Tuning an antibody against an Mrr N-terminal domain protein

The target, an Mrr N-terminal domain-containing protein from Sphingobacteriaceae (possibly just one domain of it): MATKEQIKAEIFFSMFKRLHAPVINDIVVVGIVRALLNKKYQYHLDTDEFNTIGDELADAHLFRWNDNGQLALTAEGLAYMTRFK

The starting antibody Fv: VH: DVQLQESGPSLVKPSQTLSLTCSVTGDLGIFQVWSWIRKFPGNRLEYMGYVNYDGDARYNPSLKSRISITRDTSKNQYYLDLNSVTTEDTATYYCANGAGTYWGQGTLVTVSA VL: DIVLTQSPATLSVTPGNSVSLSCRASQSVSLNLHWYQQKSHESPRLLIKFANRLDSGIPSRFSGSGSGTDFTLSINSVETEDFGMYFCQQVYSFPFTFGGGTKLEIK

This is the structural model for those sequences.
């Protein structure tokens, strides 16, 4: 099983795994998040759950939804990620 | 269950500082953002600003020289200070969580000589 | 600041009929738009988040649609408890501004 906090952590980690230096407006690639959660926790993240957690991260101003319905990094989210390293 | 409650004076004189407290009971987890919003007579809503989980605040530019939003996480309380008020600051003041799911009951503050 | 323009300002409806309320943003906010209801002497109540996601406990007669600059709140078969003010809020770019509201009243 994976907690909401573990899923959020893997969302941030997926940005580093795909990108050397994430920047504002870089998107979350859901397939990478799913692969990480499956590998670490044997957990399948469905689309509805991802959207719920994405909404929570957007409510915290760490991400926002872009025109293509993707979760995109904000300035606040980028600042948080530098502490995550 | 989460509850928010605003408290503070209902009457403030012009040029004084309006100080309000938002007391929160219950647990919403990490990454919470706490907002102050006010409703003027005539049903106009204004987003005033927020304080985040790291204690960093952001203020509406229309208010930035007069507003301060702070917190005390040990008391689960969030504070609004609005300096140098005028009658134009008469409004109902609300605190809310960042998701907008929970709002306080609102407190009417009248600025009058 | 992103300006949200709500129309109409007042909408009169007989209970049982359906209505649509409009919110237009001065620039794209993508899906980052919330809808609230506020009845007299009450706090705002979140209805729809992120344009089209019904908040928990909100009746299914409420729905939201749109993206970018044009958004619609729909109420299918208005009930007497639905009368009051309706506000949109963009949560795309700070400050997270509100629309001027639509008053839904009994015809």
């Amino acid at each position: 099983m994976a907690t909401k906090e573990q899923i959020k952590a893997e969302i941030f980690f997926s940005m580093f795994k795909r990108l050397h230096a994430p920047v504002i407006n870089d998107i979350v690639v859901v397939g990478i998040v799913r692969a990480l959660l499956n590998k670490k926790y044997q957990y399948h993240l469905d689309t509805d759950e991802f959207n719920t957690i994405g909404d929570e991260l957007a409510d915290a101003h760490l991400f926002r939804w872009n025109d293509n319905g993707q979760l995109a990094l904000t300035a606040e989210g980028l600042a948080y990620m530098t502490r995550f390293k | 269950d989460v509850q928010l409650q605003e408290s503070g004076p209902s009457l403030v004189k012009p040029s004084q500082t309006l100080s309000l407290t938002c007391s929160v009971t219950g647990d919403l987890g990490i990454f919470q953002v706490w907002s102050w919003i006010r409703k003027f007579p005539g049903n106009r809503l204004e987003y005033m600003g927020y304080v985040n989980y790291d204690g960093d605040a952001r203020y509406n530019p229309s208010l930035k020289s007069r507003i301060s939003i702070t917190r005390d996480t040990s008391k689960n309380q969030y504070y609004l200070d609005l300096n140098s008020v005028t009658t134009e600051d008469t409004a109902t003041y609300y605190c809310a969580n960042g998701a907008g799911t929970y709002w306080g009951q609102g407190t009417l503050v009248t600025v009058s000589a | 600041d992103i300006v949200l323009t709500q129309s109409p300002a007042t909408l009169s409806v007989t209970p049982g009929n359906s209505v649509s309320l409009s919110c237009r943003a001065s620039q794209s906010v993508s899906l980052n738009l919330h809808w609230y209801q506020q009845k007299s002497h009450e706090s705002p109540r979140l209805l729809i988040k992120f344009a089209n996601r019904l908040d928990s406990g909100i009746p299914s007669r409420f729905s939201g649609s749109g993206s970018g600059t044009d958004f619609t709140l729909s109420i299918n078969s208005v009930e007497t408890e639905d009368f009051g003010m309706y506000f949109c809020q963009q949560v795309y770019s700070f400050p997270f501004t509100f629309g001027g509201g639509t008053k839904l009243e009994i015809k």

The site spanned helices carrying Asp55, Asp59, Glu76, Tyr80 and Arg83, a loop with His61 and Leu62, and a strand running from Arg64 to Asn66. All structures and binding effects here were computed, and experiments might show otherwise.

HC and LC mark the antibody's heavy and light chains, and unmarked residues belong to the target. Numbering is sequential along each chain. Each variant was built on the incumbent, the best design so far, and compared with it.

The first variant paired HC p.Ala99Pro with LC p.Ser30Glu. The alanine had rested on Asp59, while the serine touched Asn66 and hydrogen-bonded to Asp67. The predicted hold on the target was far weaker. No reliable pose emerged, perhaps because proline constrained the HC loop or glutamate repelled Asp67.

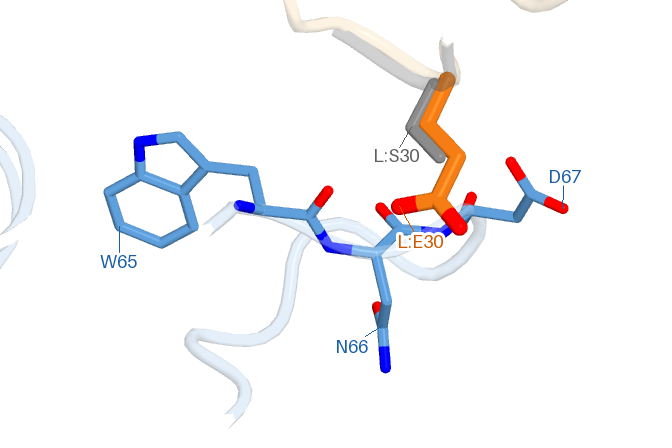
LC p.Ser30Glu overlaid on the incumbent's pose near Trp65, Asn66 and Asp67, with the old side chain gray, the new one orange and target residues blue. Each close-up shows one of several predicted models, with close polar atoms joined by dashes; some don't hold up in repeat predictions, and the text doesn't count them.

Next came HC p.Val33Ala, LC p.Lys49Tyr and LC p.Phe96Leu. The valine had packed against Ala60 and His61, the lysine grazed Asp55, and the phenylalanine met His61. This variant was expected to bind far worse. Its placement was uncertain, but shrinking two neighbors of His61 may have left that residue poorly supported.

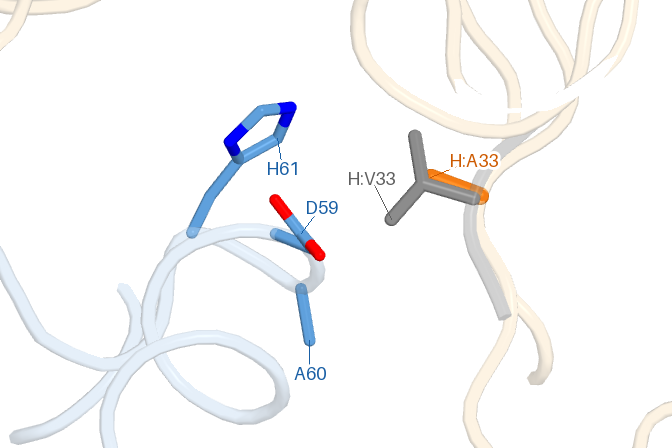
HC p.Val33Ala overlaid on the incumbent's pose beside Asp59, Ala60 and His61.

HC p.Gly29Asn and HC p.Asp54Gly were combined with LC p.Ser30Glu. The glycine had no steady contact, the aspartate formed a salt bridge with Arg83, and the serine bonded to Asp67. The prediction was a gain of affinity, making this the incumbent. HC Asn29 reached Glu5, HC Gly54 bonded to Arg83 through its backbone, and LC Glu30 paired with Arg64 despite the nearby negative charge of Asp67. With glutamate tolerated here, proline became the likelier culprit in the first variant.

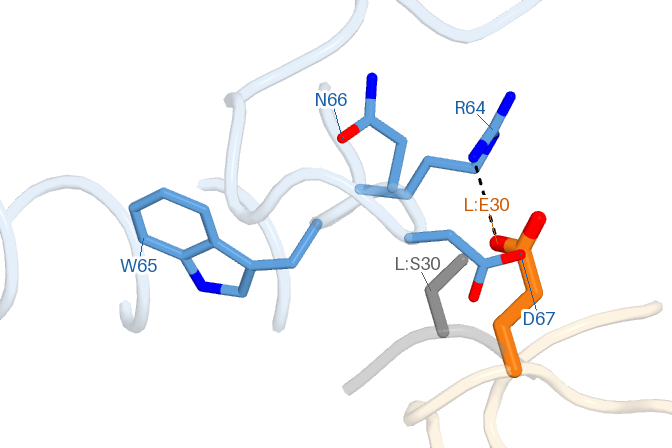
LC p.Ser30Glu with Arg64, Trp65, Asn66 and Asp67.

Another variant carried HC p.Tyr50His, HC p.Asp56Tyr, LC p.Glu30Lys and LC p.Phe50Val. The old residues had, respectively, touched His61, paired with Arg83, paired with Arg64, and covered Asp55, Ala58 and Trp65. The changes seemed to hurt predicted binding badly. HC His50 gained a hydrogen bond to Glu76 and LC Lys30 paired with Asp67, but both arginine salt bridges vanished and LC Val50 reached only Trp65. Those losses probably outweighed the gains.

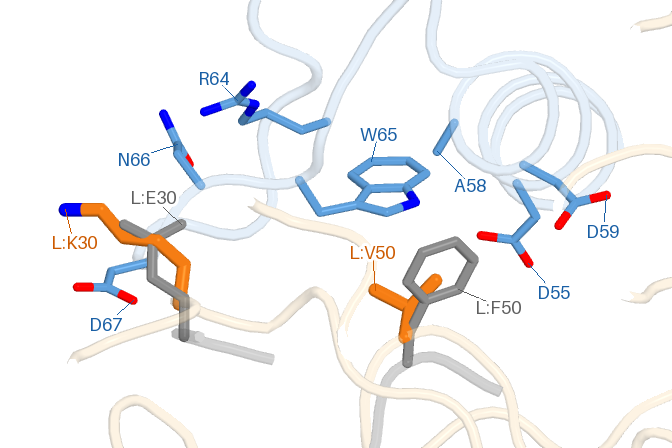
LC p.Phe50Val and LC p.Glu30Lys with Asp55, Ala58, Arg64, Trp65 and Asp67.

HC p.Gly54Ser and HC p.Gly98Asn replaced glycines that had bonded to Arg83 and brushed Asp59, while LC p.Phe50Ile replaced the ring over Asp55, Ala58 and Trp65. When these were modeled, the complex was destabilized. HC Ser54 bonded to Arg83 and HC Asn98 packed against Asp59 and Ala60, but LC Ile50 kept only Trp65. Like valine, it apparently could not span the patch.

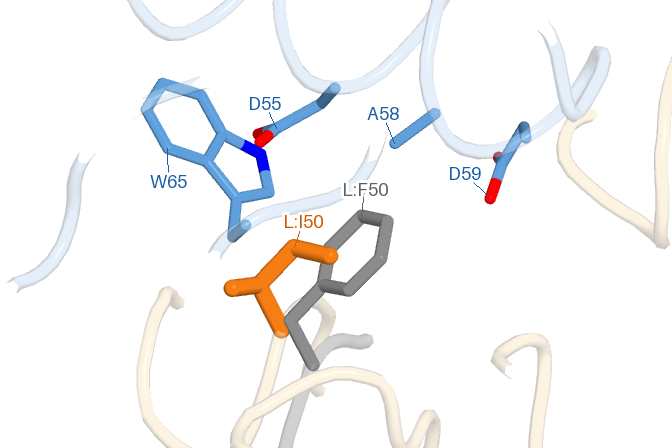
LC p.Phe50Ile with Asp55, Ala58, Asp59 and Trp65.

HC p.Phe31Leu and LC p.Phe50Tyr changed two rings. The first had touched Glu5, Lys8, Ala9, Phe12, Leu62 and Tyr80, and the second Asp55, Ala58 and Trp65. The computed hold was stronger, and this variant became the incumbent. HC Leu31 kept only Lys8, Leu62 and Tyr80. LC Tyr50 preserved its packing and added hydrogen bonds to Asp59 and its backbone. A hydroxyl on the same ring plausibly suited this acidic patch, though the leucine may also have contributed.

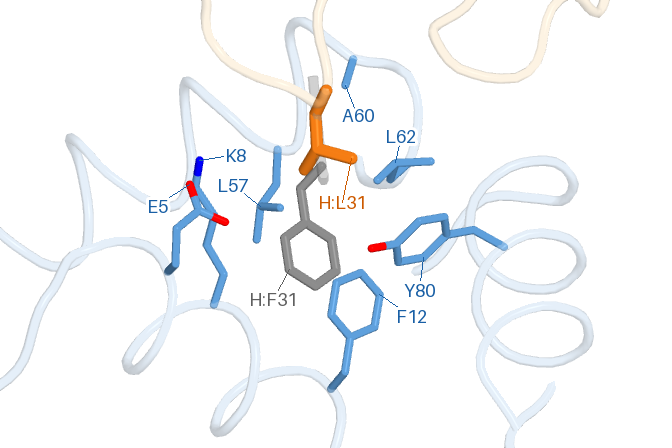
HC p.Phe31Leu among Glu5, Lys8, Phe12, Leu62 and Tyr80.

HC p.Ala99Arg and LC p.Ser28Asn altered an alanine lying against Asp59 and a serine at the fringe of Asp67. The variant was predicted to bind worse. HC Arg99 made a salt bridge with Asp59, and LC Asn28 remained peripheral. The contacts did not explain the loss, although a long side chain may have been awkward to accommodate.

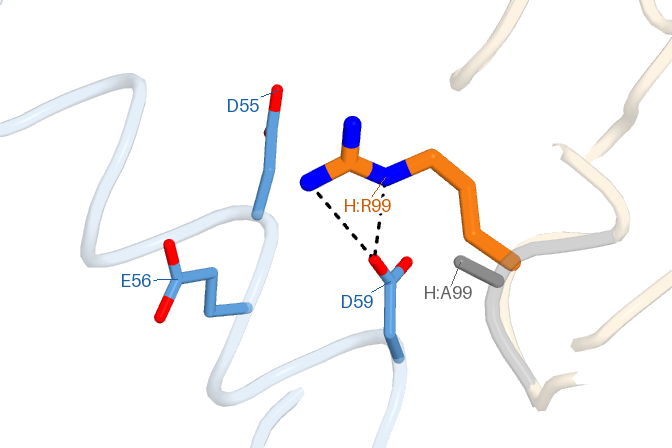
HC p.Ala99Arg near Asp55, Glu56 and Asp59.

HC p.Val33Asn and HC p.Tyr50Asn, both at residues touching His61, came with LC p.Asn32Phe and LC p.Lys49Gly, at a hydrogen bond to the Trp65 backbone and a salt bridge to Asp55. The predicted outcome was a large loss of affinity. There was no dependable pose, but phenylalanine and glycine could not have reproduced those polar side-chain contacts.

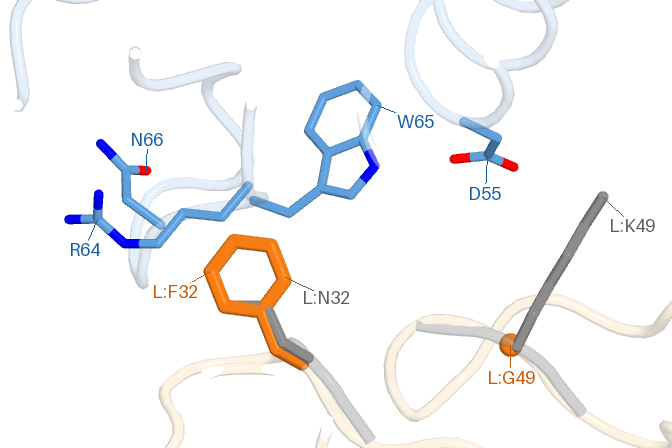
LC p.Asn32Phe and LC p.Lys49Gly overlaid on the incumbent's pose near Asp55, Arg64, Trp65 and Asn66.

HC p.Gln32Phe and LC p.Phe94Gly changed residues with no steady target contact. Alongside them, HC p.Gly54Ala and LC p.Tyr92Leu changed one that skimmed Arg83 and one that leaned on Arg64. The set seemed to help in the model and became the incumbent. HC Ala54 packed against Arg83, LC Leu92 kept Arg64, and the other two still made no steady contact. The added methyl may have improved the fit, but effects on loop shape were also possible.

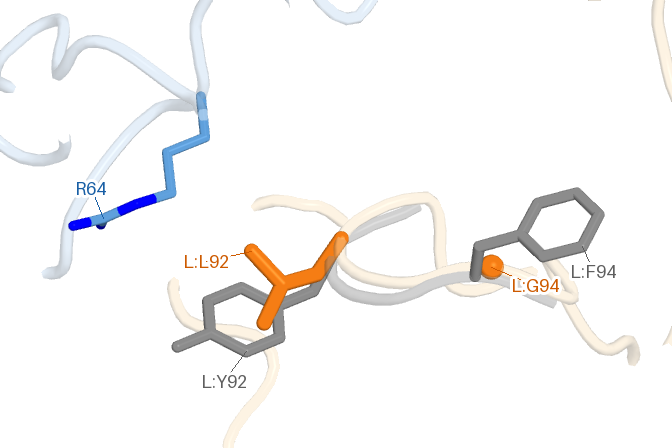
LC p.Tyr92Leu and LC p.Phe94Gly with Arg64.

LC p.Arg53Asn replaced an arginine that touched Asn51 and Trp65 and paired with Asp55, while LC p.Leu92Tyr restored the tyrosine beside Arg64. The modeled complex was greatly destabilized, with no convincing pose. Earlier incumbents had tolerated that tyrosine, so losing the arginine's charge and reach was the likelier cause.

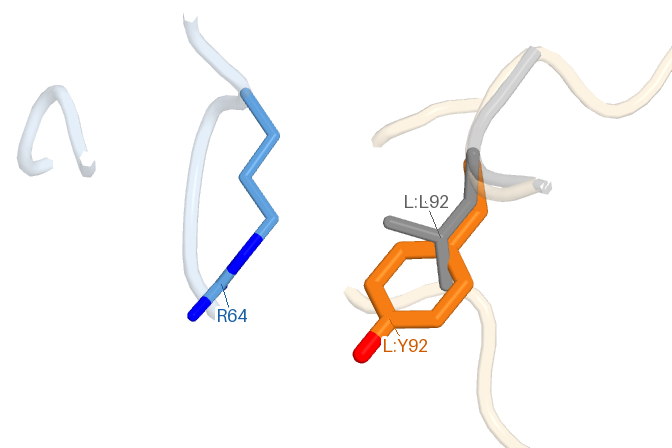
LC p.Leu92Tyr overlaid on the incumbent's pose beside Arg64.

LC p.Tyr50Trp and LC p.Phe96Leu changed the ring bonded to Asp59 and the ring against His61. The predicted hold was much weaker. LC Trp50 kept the packing and bonded to Asp55 but lost the Asp59 bonds, while LC Leu96 still touched His61. Elsewhere, HC Leu31 left Leu62. The bulkier ring or the smaller leucine may have shifted the fit.

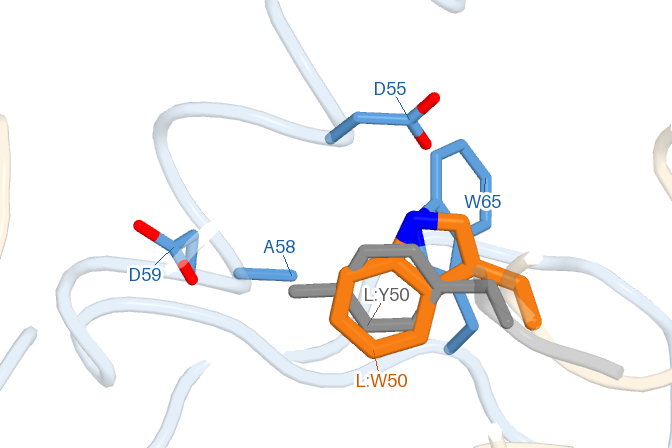
LC p.Tyr50Trp with Asp55, Ala58, Asp59 and Trp65.

HC p.Ala99His and LC p.Arg53Tyr revisited the alanine on Asp59 and the arginine paired with Asp55. This variant was expected to bind far worse. HC His99 left Asp59 and bonded to His61. LC Tyr53 touched Asp55 without a salt bridge and lost Asn51 and Trp65, again suggesting that this acidic spot favored a long, positive side chain.

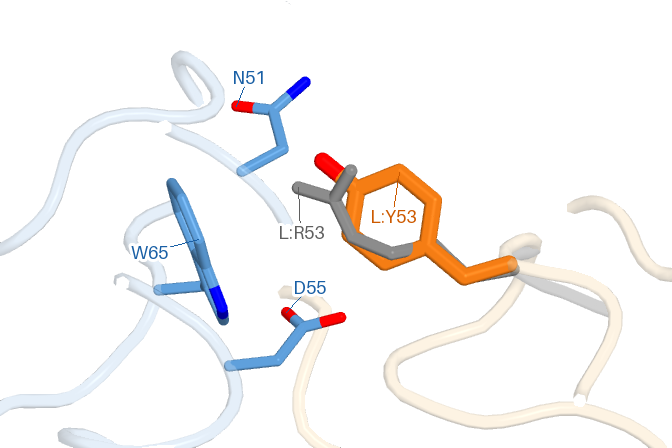
LC p.Arg53Tyr with Asn51, Asp55 and Trp65.

HC p.Tyr50Phe, HC p.Tyr53Asn, HC p.Gly98Leu and LC p.Glu30Ser followed. The tyrosines had met His61 and the Tyr80–Phe84 pair, respectively, the glycine brushed Asp59, and the glutamate paired with Arg64. Affinity was predicted to fall steeply. The pose was unresolved, though giving up both aromatic packing and a salt bridge could have been costly.

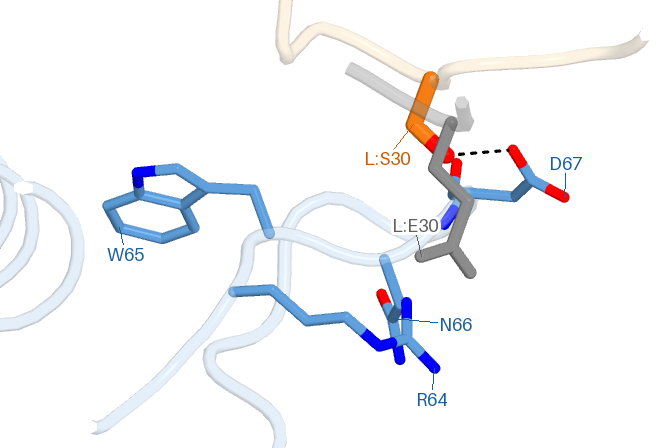
LC p.Glu30Ser with Arg64, Trp65, Asn66 and Asp67.

HC p.Ala99Leu and LC p.Leu31Asn altered residues packed against Asp59 and Trp65, respectively. The pair seemed to hurt modeled binding severely. HC Leu99 only grazed Asp59, LC Asn31 traded Trp65 for a bond to the Asn66 backbone, and HC Asp56 lost its salt bridge to Arg83. As with arginine and histidine, extra bulk at HC 99 may have fitted poorly.

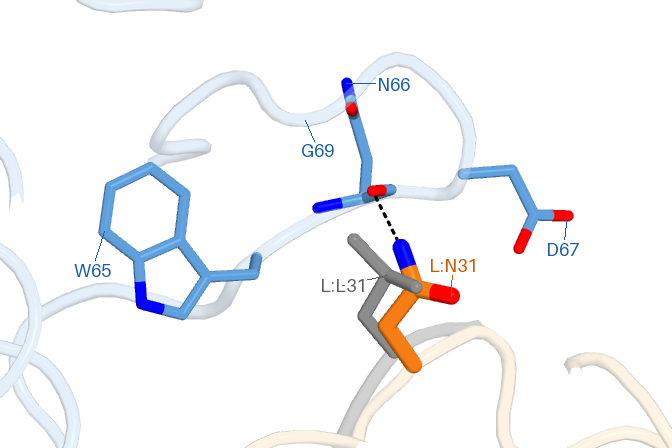
LC p.Leu31Asn with Trp65, Asn66, Asp67 and Gly69.

HC p.Ala54Val, HC p.Arg58Ser, LC p.Glu30Lys and LC p.Leu31Lys changed the partners of Arg83, Glu76, Arg64 and Trp65, in that order. In the model, the complex was strongly destabilized and had no trustworthy pose. Removing two salt-bridge partners and adding lysines near Arg64 probably upset the charge match.

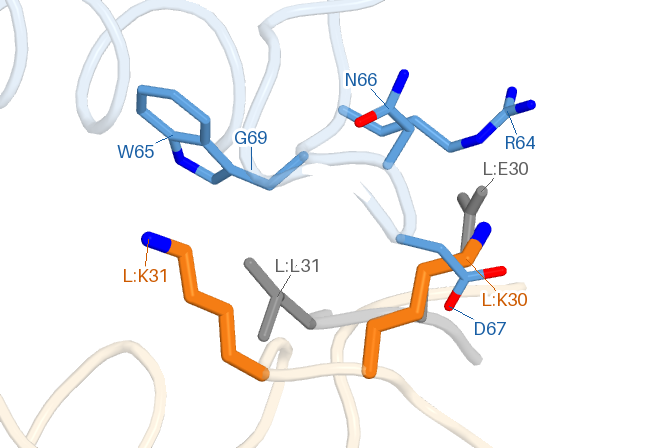
LC p.Glu30Lys and LC p.Leu31Lys with Arg64, Trp65, Asn66 and Asp67.

HC p.Val33Met and HC p.Tyr50His, both beside His61, joined LC p.Glu30His and LC p.Tyr50Ile, at the partners of Arg64 and Asp59. The computed hold was far weaker. No pose was secure, so the cause stayed open, but isoleucine lacked the ring and hydroxyl that LC Tyr50 had used.

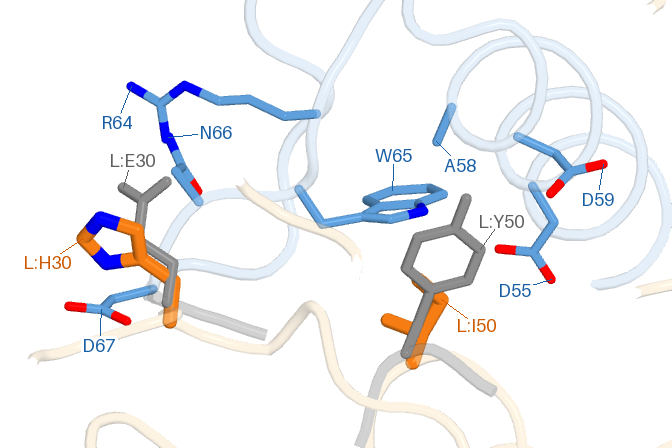
LC p.Glu30His and LC p.Tyr50Ile with Asp55, Asp59, Arg64, Trp65 and Asp67.

HC p.Asn29Ser, LC p.Asn32Tyr and LC p.Arg53Tyr replaced residues that had bonded to Glu56, bonded to the Trp65 backbone, and paired with Asp55. The variant was predicted to bind much worse and could not be placed reliably. A ring at LC 32 may have crowded the strand, compounding the loss of the arginine.

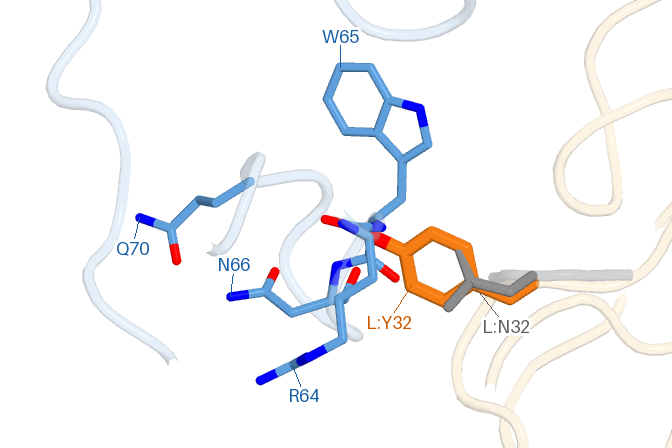
LC p.Asn32Tyr overlaid on the incumbent's pose near Arg64, Trp65, Asn66 and Gln70.

HC p.Tyr53Ser, LC p.Glu30Lys and LC p.Phe96Ile changed the ring on Tyr80 and Phe84, the glutamate paired with Arg64, and the ring on His61. The prediction was a large loss of affinity. HC Ser53 made no steady contact, LC Lys30 touched Asn66 and Asp67 without a salt bridge, and LC Ile96 hardly reached His61. Weakening three separate patches probably explained the drop.

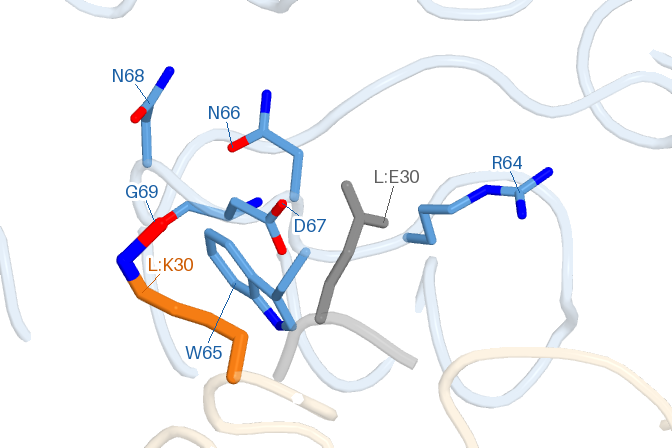
LC p.Glu30Lys with Arg64, Trp65, Asn66 and Asp67.

The best design overall carried HC p.Gly29Asn, p.Phe31Leu, p.Gln32Phe and p.Asp54Ala, with LC p.Ser30Glu, p.Phe50Tyr, p.Tyr92Leu and p.Phe94Gly. It was predicted to bind far better than the start, with a confidently modeled interface.

Its sequence: VH: DVQLQESGPSLVKPSQTLSLTCSVTGDLNILFVWSWIRKFPGNRLEYMGYVNYAGDARYNPSLKSRISITRDTSKNQYYLDLNSVTTEDTATYYCANGAGTYWGQGTLVTVSA VL: DIVLTQSPATLSVTPGNSVSLSCRASQSVELNLHWYQQKSHESPRLLIKYANRLDSGIPSRFSGSGSGTDFTLSINSVETEDFGMYFCQQVLSGPFTFGGGTKLEIK

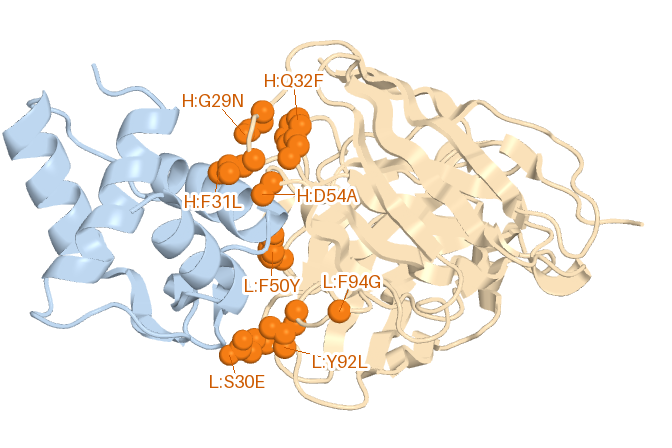
The whole final complex, with the target pale blue, the antibody pale orange and side chains that differ from the start as orange spheres.

Because mutations always came in groups, the lessons for single positions remained inferences. Around Asp55 and Asp59, the predictions favored tyrosine at LC 50, for its ring and hydroxyl, flanked by positive LC Lys49 and Arg53. Along the strand, they favored glutamate at LC 30 for Arg64, leucine at LC 31 against Trp65, and asparagine at LC 32 for its backbone.

Elsewhere, the favored design surrounded His61 with HC Val33, HC Tyr50 and LC Phe96, and covered Tyr80 with the hydrophobic side chains of HC Leu31 and Tyr53. It met Arg83 with small HC Ala54 and acidic HC Asp56, and Glu76 with HC Arg58. The predictions argued against proline or bulk at HC 99, lysine at LC 30, rings at LC 32, neutral residues at LC 53, and smaller side chains around His61. A new salt bridge or hydrogen bond was no guarantee of better predicted binding, especially when existing packing was given up.